The target is a universal stress protein from the archaeal family Nitrosopumilaceae, and the binder is a nanobody (VHH).

Target sequence: MGKILVPIDGSPNSVRGLEKAIELARKTDSSITLLHVAMLPPIHVVGHPLDKVKRSLAKKAHKFIKDAEDRCINENIQSTTKLIYGSDPPYDIEQFARKYKHDMIVIGAKGKSTLKRLFLGSVSNYLVQTTKTPVTVIK

Starting nanobody: QLQLVESGGGLVQAGGSLRLSCTASGSVYEMGWFRQGPGKEREFVASITVRKGKTYYVDSVKGRFTISRDNAKNTLYLQMNSLKSEDTAVYYCAAWGYDLFDGDLHWGKGTRVTVSS

Modelled complex:
Amino acid sequence: MGKILVPIDGSPNSVRGLEKAIELARKTDSSITLLHVAMLPPIHVVGHPLDKVKRSLAKKAHKFIKDAEDRCINENIQSTTKLIYGSDPPYDIEQFARKYKHDMIVIGAKGKSTLKRLFLGSVSNYLVQTTKTPVTVIK
Amino acid sequence: QLQLVESGGGLVQAGGSLRLSCTASGSVYEMGWFRQGPGKEREFVASITVRKGKTYYVDSVKGRFTISRDNAKNTLYLQMNSLKSEDTAVYYCAAWGYDLFDGDLHWGKGTRVTVSS
């Protein structure tokens, strides 16, 4: 039926988001896009071998991406995996969802490095406030 | 394709000032200036993040150069004061852009600054 975008970063909240997205995908006969935003370094620290930086970032994400893919496979959910390189995950996710016309974003309330006591992490809060794409936030 | 168009370069006397501009054609998350002097490798000058406005400067320009952005115009500025002959270089605008999610640093064609004694 539709395409659900599920941002993942290996955190427990992102895993919970994926689990709920799988439930929703099953009930709506939807596919899942697993999206990881690999964080690029600040401009002032960028070295010449940018390809080496990009490969290192992809290697760091390999296990939790594989785990997410396997989870979708085990539940017979059609999925596509996308690793993109960015620097502002809330904005990167919004732009990706719009460009590839996803019907919904399902995201955990908090991601890695979230230390504040908020209903929403910085990524989920940004998406709820700014995107026109429906957002489901999983606590 | 993210396009970066610099302007404002020119010839100036030592001690003088110039303001460089760089307009981006698409969404960016961080922009900065690099420069390449005659016979030298390209070096970082200054950068600013779009959302939080955090700035960084190479030590040789601190107190003399100010980086800023007009978010509405998607335009980056470099105010260069107290210019010295060693500031002579081609200045390049650089940015992390969102256009293709490709992870590449995008560059302008550069604008030449010449500081004469």

The site on the target includes a largely nonpolar stretch (L40, P41, P42, I43, H44, V46), helix residues L50, D51 and K54, a strand from K82 to G86, loop residues S87 and D88, and a helical face bearing Y91, D92, F96 and Y100. Numbering is sequential along each chain and follows no antibody scheme.

All structures and binding outcomes here are predictions from modeled complexes, not measurements. Each variant is compared with the reference, the best design so far, which is at first the starting nanobody.

True or false: the E30->R variant is predicted to bind less tightly than the reference.

Result: True, far less tightly. Binder E30 rests against target P42 and I43 and hydrogen-bonds to the I43 backbone. With arginine, no reliable binding arrangement emerges. The longer, positive side chain probably cannot reproduce that hydrogen bond and fit.

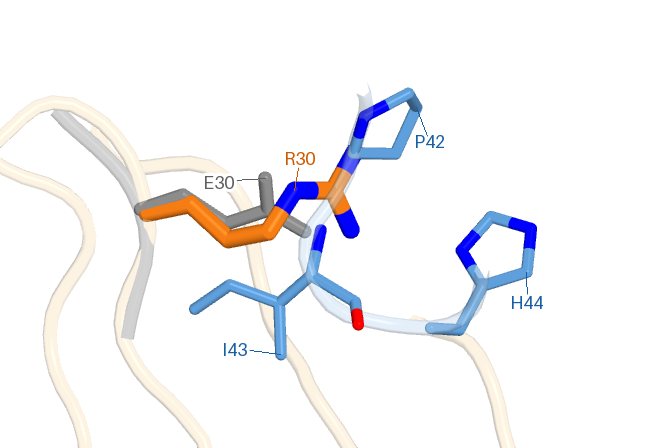
E30->R laid onto the earlier design's pose, with the old side chain gray, the new one orange, and target P42, I43 and H44 blue. Only one of the repeated predictions is pictured each time, with dashes for its possible hydrogen bonds; the text counts only contacts that most of the models share.

True or false: Y29->R strengthens predicted binding.

Result: True, modeled binding improves, and this variant becomes the reference. Binder Y29 lies against target S87, whereas R29 hydrogen-bonds to the backbone of target Y85 and forms a salt bridge with D92. Binder L100 also gains contacts with the target strand, while a few packing contacts elsewhere come and go. The new polar links plausibly outweigh the losses.

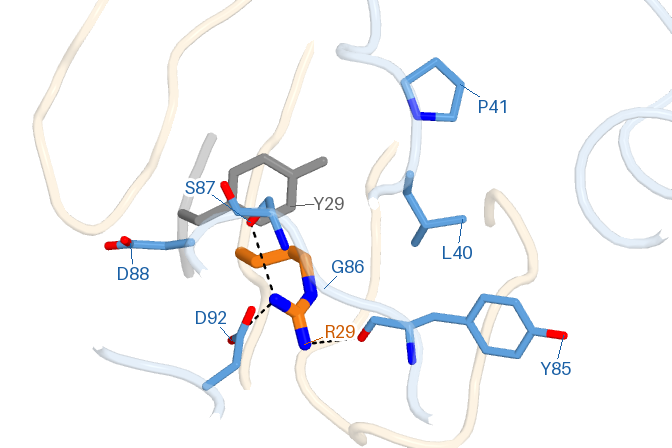
Y29->R, with target Y85, S87 and D92.

What would you expect if F101->V were applied to the binder?

Result: Expect weaker binding, likely. Binder F101 packs against target I84 and Y100, but valine keeps no lasting contact. It is still nonpolar, yet seems too short to reach this patch between strand and helix.

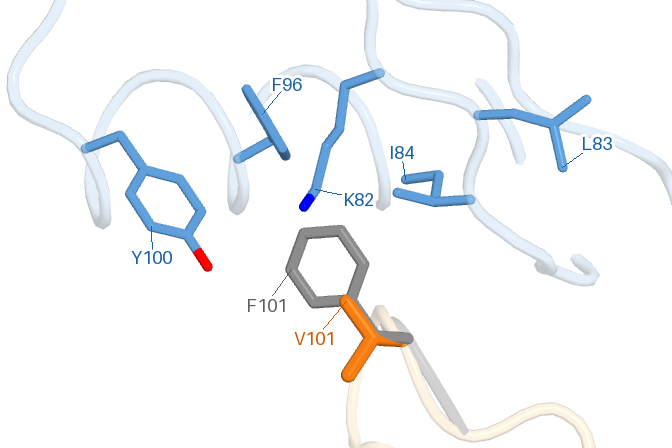
F101->V, with target I84, F96 and Y100.

True or false: the E30->A variant is predicted to bind less tightly than the reference.

Result: True, by a wide margin. Alanine still touches target I43 but loses the hydrogen bond to its backbone and the contact with P42. Binder W96 and L100 also lose their hydrogen bonds to the target backbone, although F101 and D102 gain others. Together with the arginine variant, this suggests that glutamate's particular shape and chemistry help seat the binder.

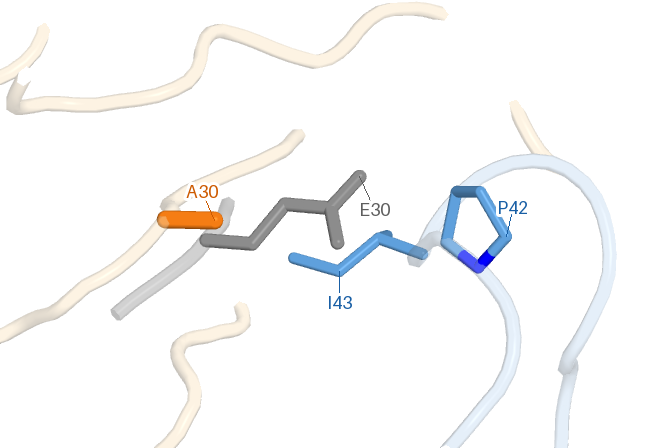
E30->A, with target P42 and I43.

True or false: R51->F strengthens predicted binding.

Result: False; computed binding gets much weaker. Binder R51 forms a salt bridge with target D88 and leans on Y91. Phenylalanine has no charge to offer the aspartate, and its ring finds no stable partner, so it apparently replaces neither interaction.

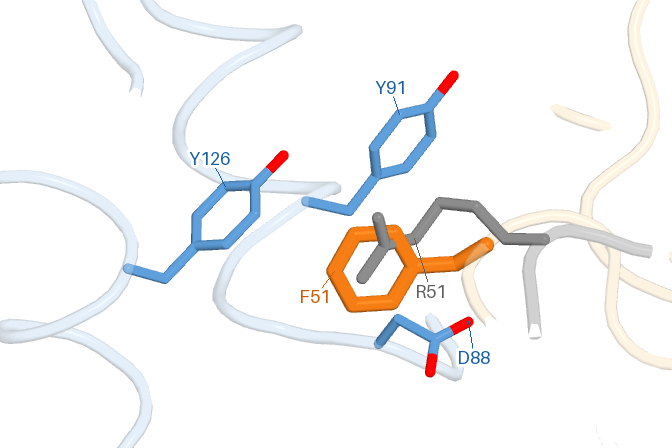
R51->F, with target D88 and Y91.

What would you expect from L100->I in the binder?

Result: Expect weaker binding. Binder L100 contacts target I84 and F96, and its backbone hydrogen-bonds to that of Y85. Isoleucine keeps only the I84 contact, though binder Y98 now meets target Q95. Branching closer to the main chain may make it harder to lie along the target strand.

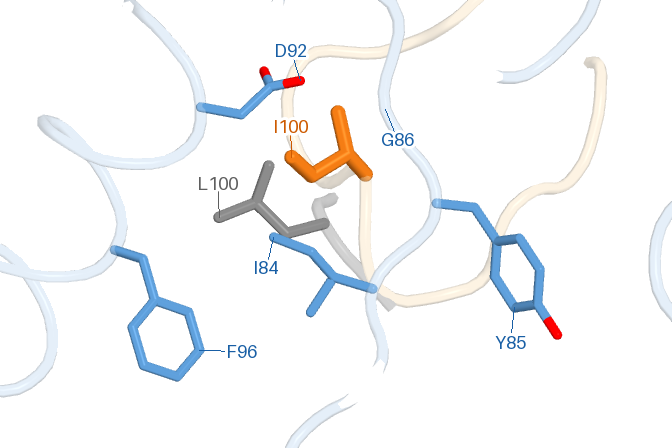
L100->I, with target I84, Y85 and F96.

True or false: the G32->R variant is modeled to bind less tightly than the reference.

Result: True, and the predicted loss is large. Binder G32 only grazes target I43, and the arginine variant cannot be placed on the target with confidence. A likely explanation is that glycine leaves room for I43, which a long, charged side chain would crowd out.

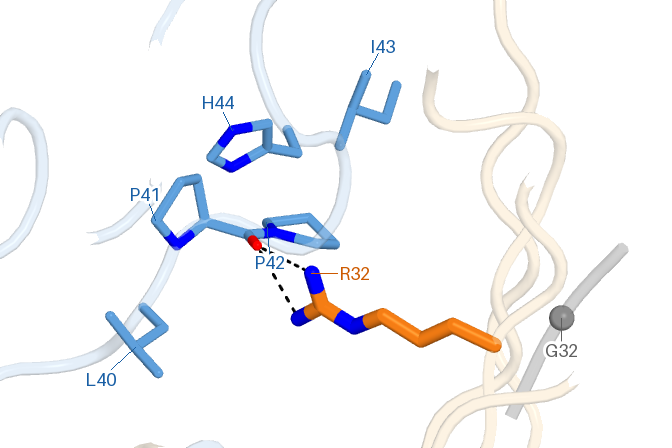
G32->R, with target residues L40 through H44.

True or false: W96->Y strengthens predicted binding.

Result: True, it improves in the model, and the reference now carries both R29 and Y96. Like tryptophan, tyrosine packs against target L40, I43 and L50 and hydrogen-bonds to the P41 backbone, though it no longer packs against P41. Elsewhere, binder F101 takes over from L100 against target F96, binder R29 loses its salt bridge, and binder D104 comes near the like-charged target D51. The smaller ring may fit more comfortably, but these mixed changes do not clearly explain the gain.

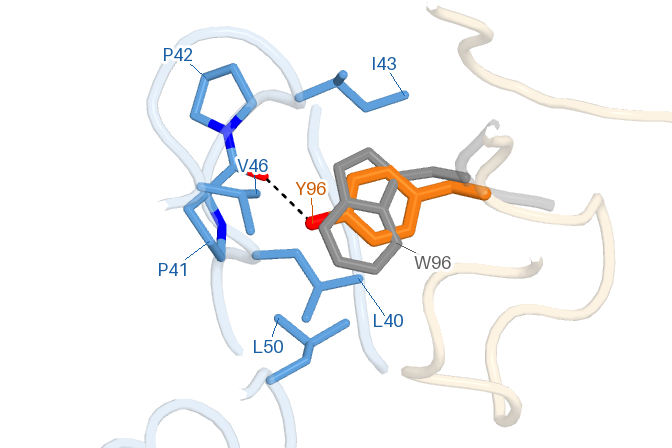
W96->Y, with target L40, P41, I43 and L50.

What would you expect if the binder carried L105->W?

Result: Expect much weaker binding. Binder L105 is one of several side chains gathered around target I43. With tryptophan, modeling yields no trustworthy complex, perhaps because the double ring overfills a snug space.

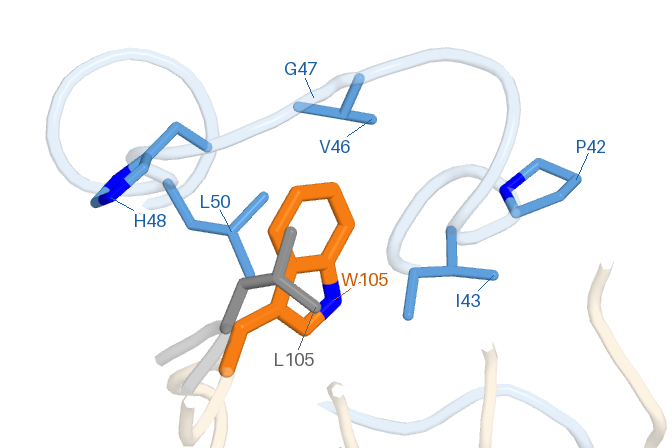
L105->W, with target I43, V46 and L50.

True or false: the D104->V variant is predicted to bind less tightly than the reference.

Result: True, modeled binding weakens. Binder D104 sits near negative target D51 but forms a salt bridge with K54, which valine merely brushes. Binder L100 also loses its hold on the strand, and binder K52 its salt bridge with target D88, as other contacts form. The attraction to K54 seems worth more than relief from the repulsion.

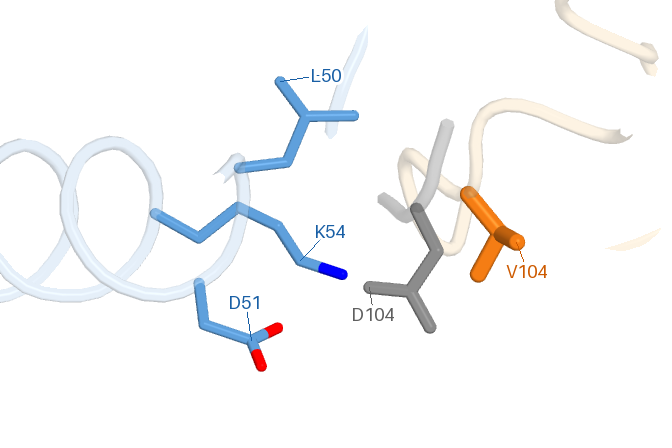
D104->V, with target L50, D51 and K54.

True or false: S47->L strengthens predicted binding.

Result: False; it is computed to be far weaker. Binder S47 contacts target I43, and leucine reaches both I43 and H44, while the salt bridge from binder K52 to target D88 disappears. The contacts alone do not account for so large a drop, though extra bulk beside I43 could strain the fit.

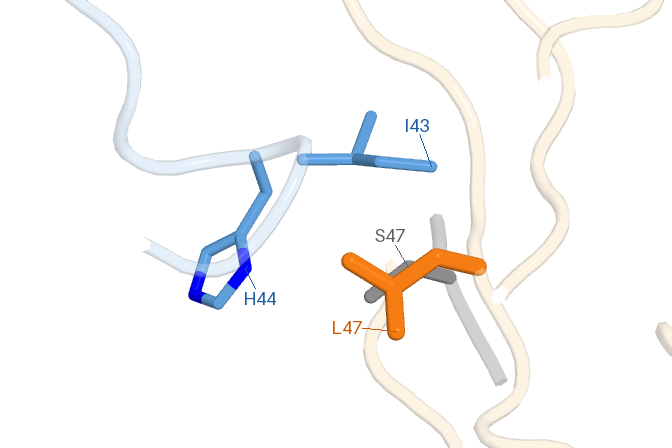
S47->L, with target I43 and H44.

What would you expect if L100->E were applied to the binder?

Result: Expect weaker binding, likely. Glutamate gives up leucine's packing against target I84 and its backbone bond with Y85, and only skims target K99. Binder R29 and Y98 find new contacts, apparently too little to compensate. A charged group seems ill suited to this nonpolar spot, and the isoleucine variant suggests that shape matters too.

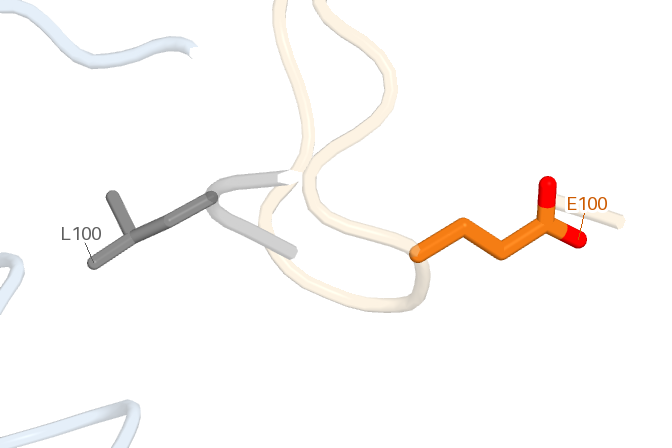
L100->E, with the old binder laid onto the new pose and no target residue near enough to draw.

True or false: the Y56->V variant is predicted to bind less tightly than the reference.

Result: False; computed binding is roughly equal, and the reference keeps Y56. Both side chains rest against target H44, so this contact appears to need neither the ring nor its hydroxyl.

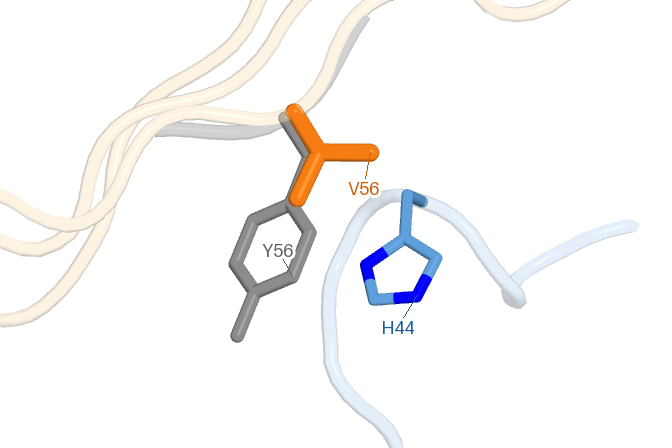
Y56->V, with target H44.

True or false: G103->P strengthens predicted binding.

Result: False; modeled binding gets weaker. Binder G103 makes only glancing contact with target L40, L50, K54 and Y85. Proline packs against L40, K54 and Y85, and its backbone hydrogen-bonds to K54, so the contacts do not explain the decline. Its rigid ring may restrict a loop shape that glycine allows.

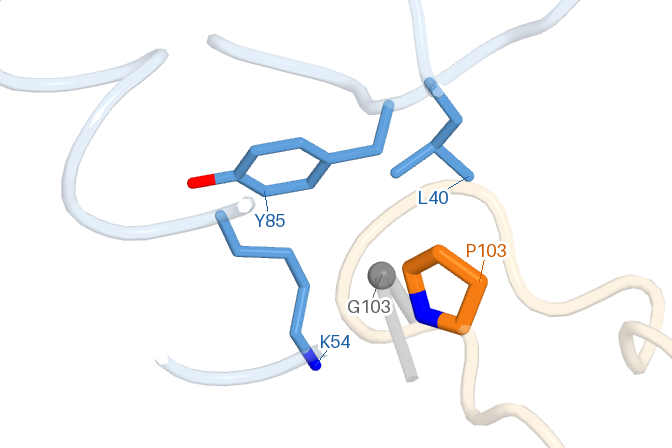
G103->P, with target L40, K54 and Y85.

What would you expect from Y98->Q in the binder?

Result: Expect stronger binding, probably, and this variant becomes the reference. Neither the tyrosine it replaces nor the glutamine holds a persistent contact with the target, so the contacts offer no explanation. A smaller polar side chain might simply suit this position in the binder loop.

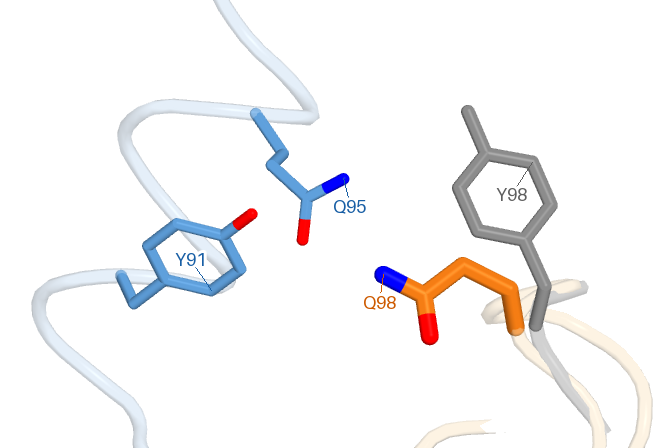
Y98->Q, with target Y91 and Q95.

True or false: the Y96->K variant is predicted to bind less tightly than the reference.

Result: True, computed binding weakens, so binder Y96 stays. Lysine preserves the hydrogen bond to the target P41 backbone and the contact with I43, but loses L40 and L50. A slender, charged chain probably covers these leucines less well than an aromatic ring does.

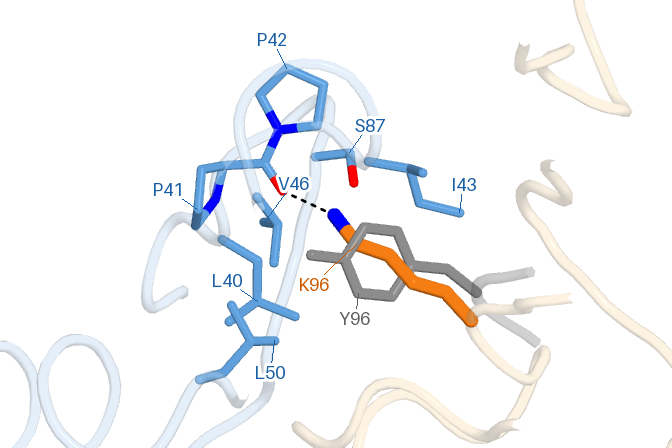
Y96->K, with target L40, P41, I43 and L50.

The best design of the series combines Y29->R, W96->Y and Y98->Q. It is predicted to bind far better than the starting nanobody, and its interface is modeled with confidence.

Final nanobody: QLQLVESGGGLVQAGGSLRLSCTASGSVREMGWFRQGPGKEREFVASITVRKGKTYYVDSVKGRFTISRDNAKNTLYLQMNSLKSEDTAVYYCAAYGQDLFDGDLHWGKGTRVTVSS

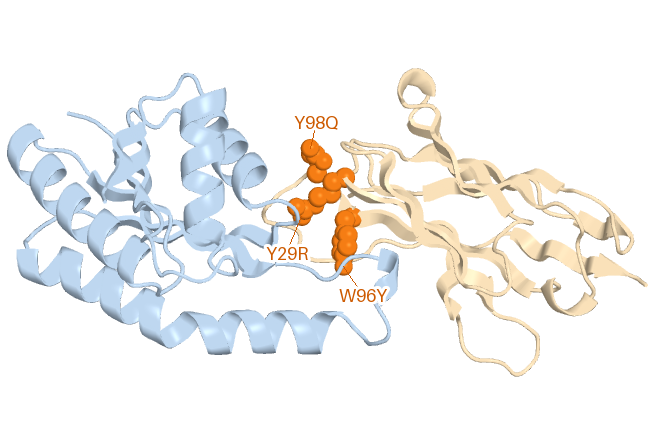
The whole final complex, with the target pale blue, the binder pale orange, and the side chains that differ from the start as orange spheres.

Against this target, the predictions favor a close but uncrowded fit around target I43, supplied by binder E30, F34, F44, S47, Y96 and L105. Glutamate at binder position 30 and tyrosine at 96 each combine packing with a hydrogen bond to the target backbone. Binder positions 32 and 47 do best small, and 105 does better as leucine than as tryptophan.

Along the target strand, the models favor binder R29 and L100, both hydrogen-bonded to the backbone of target Y85, and an aromatic F101 that reaches target I84 and F96. They also favor two charge pairs, binder R51 with target D88 and binder D104 with target K54. In the binder, position 56 tolerates valine, 98 prefers glutamine to tyrosine, and 103 prefers glycine to proline.

The predictions argue against adding bulk around target I43, replacing binder E30, making either charge partner nonpolar, shortening binder F101, or putting a charge or an earlier branch at binder position 100.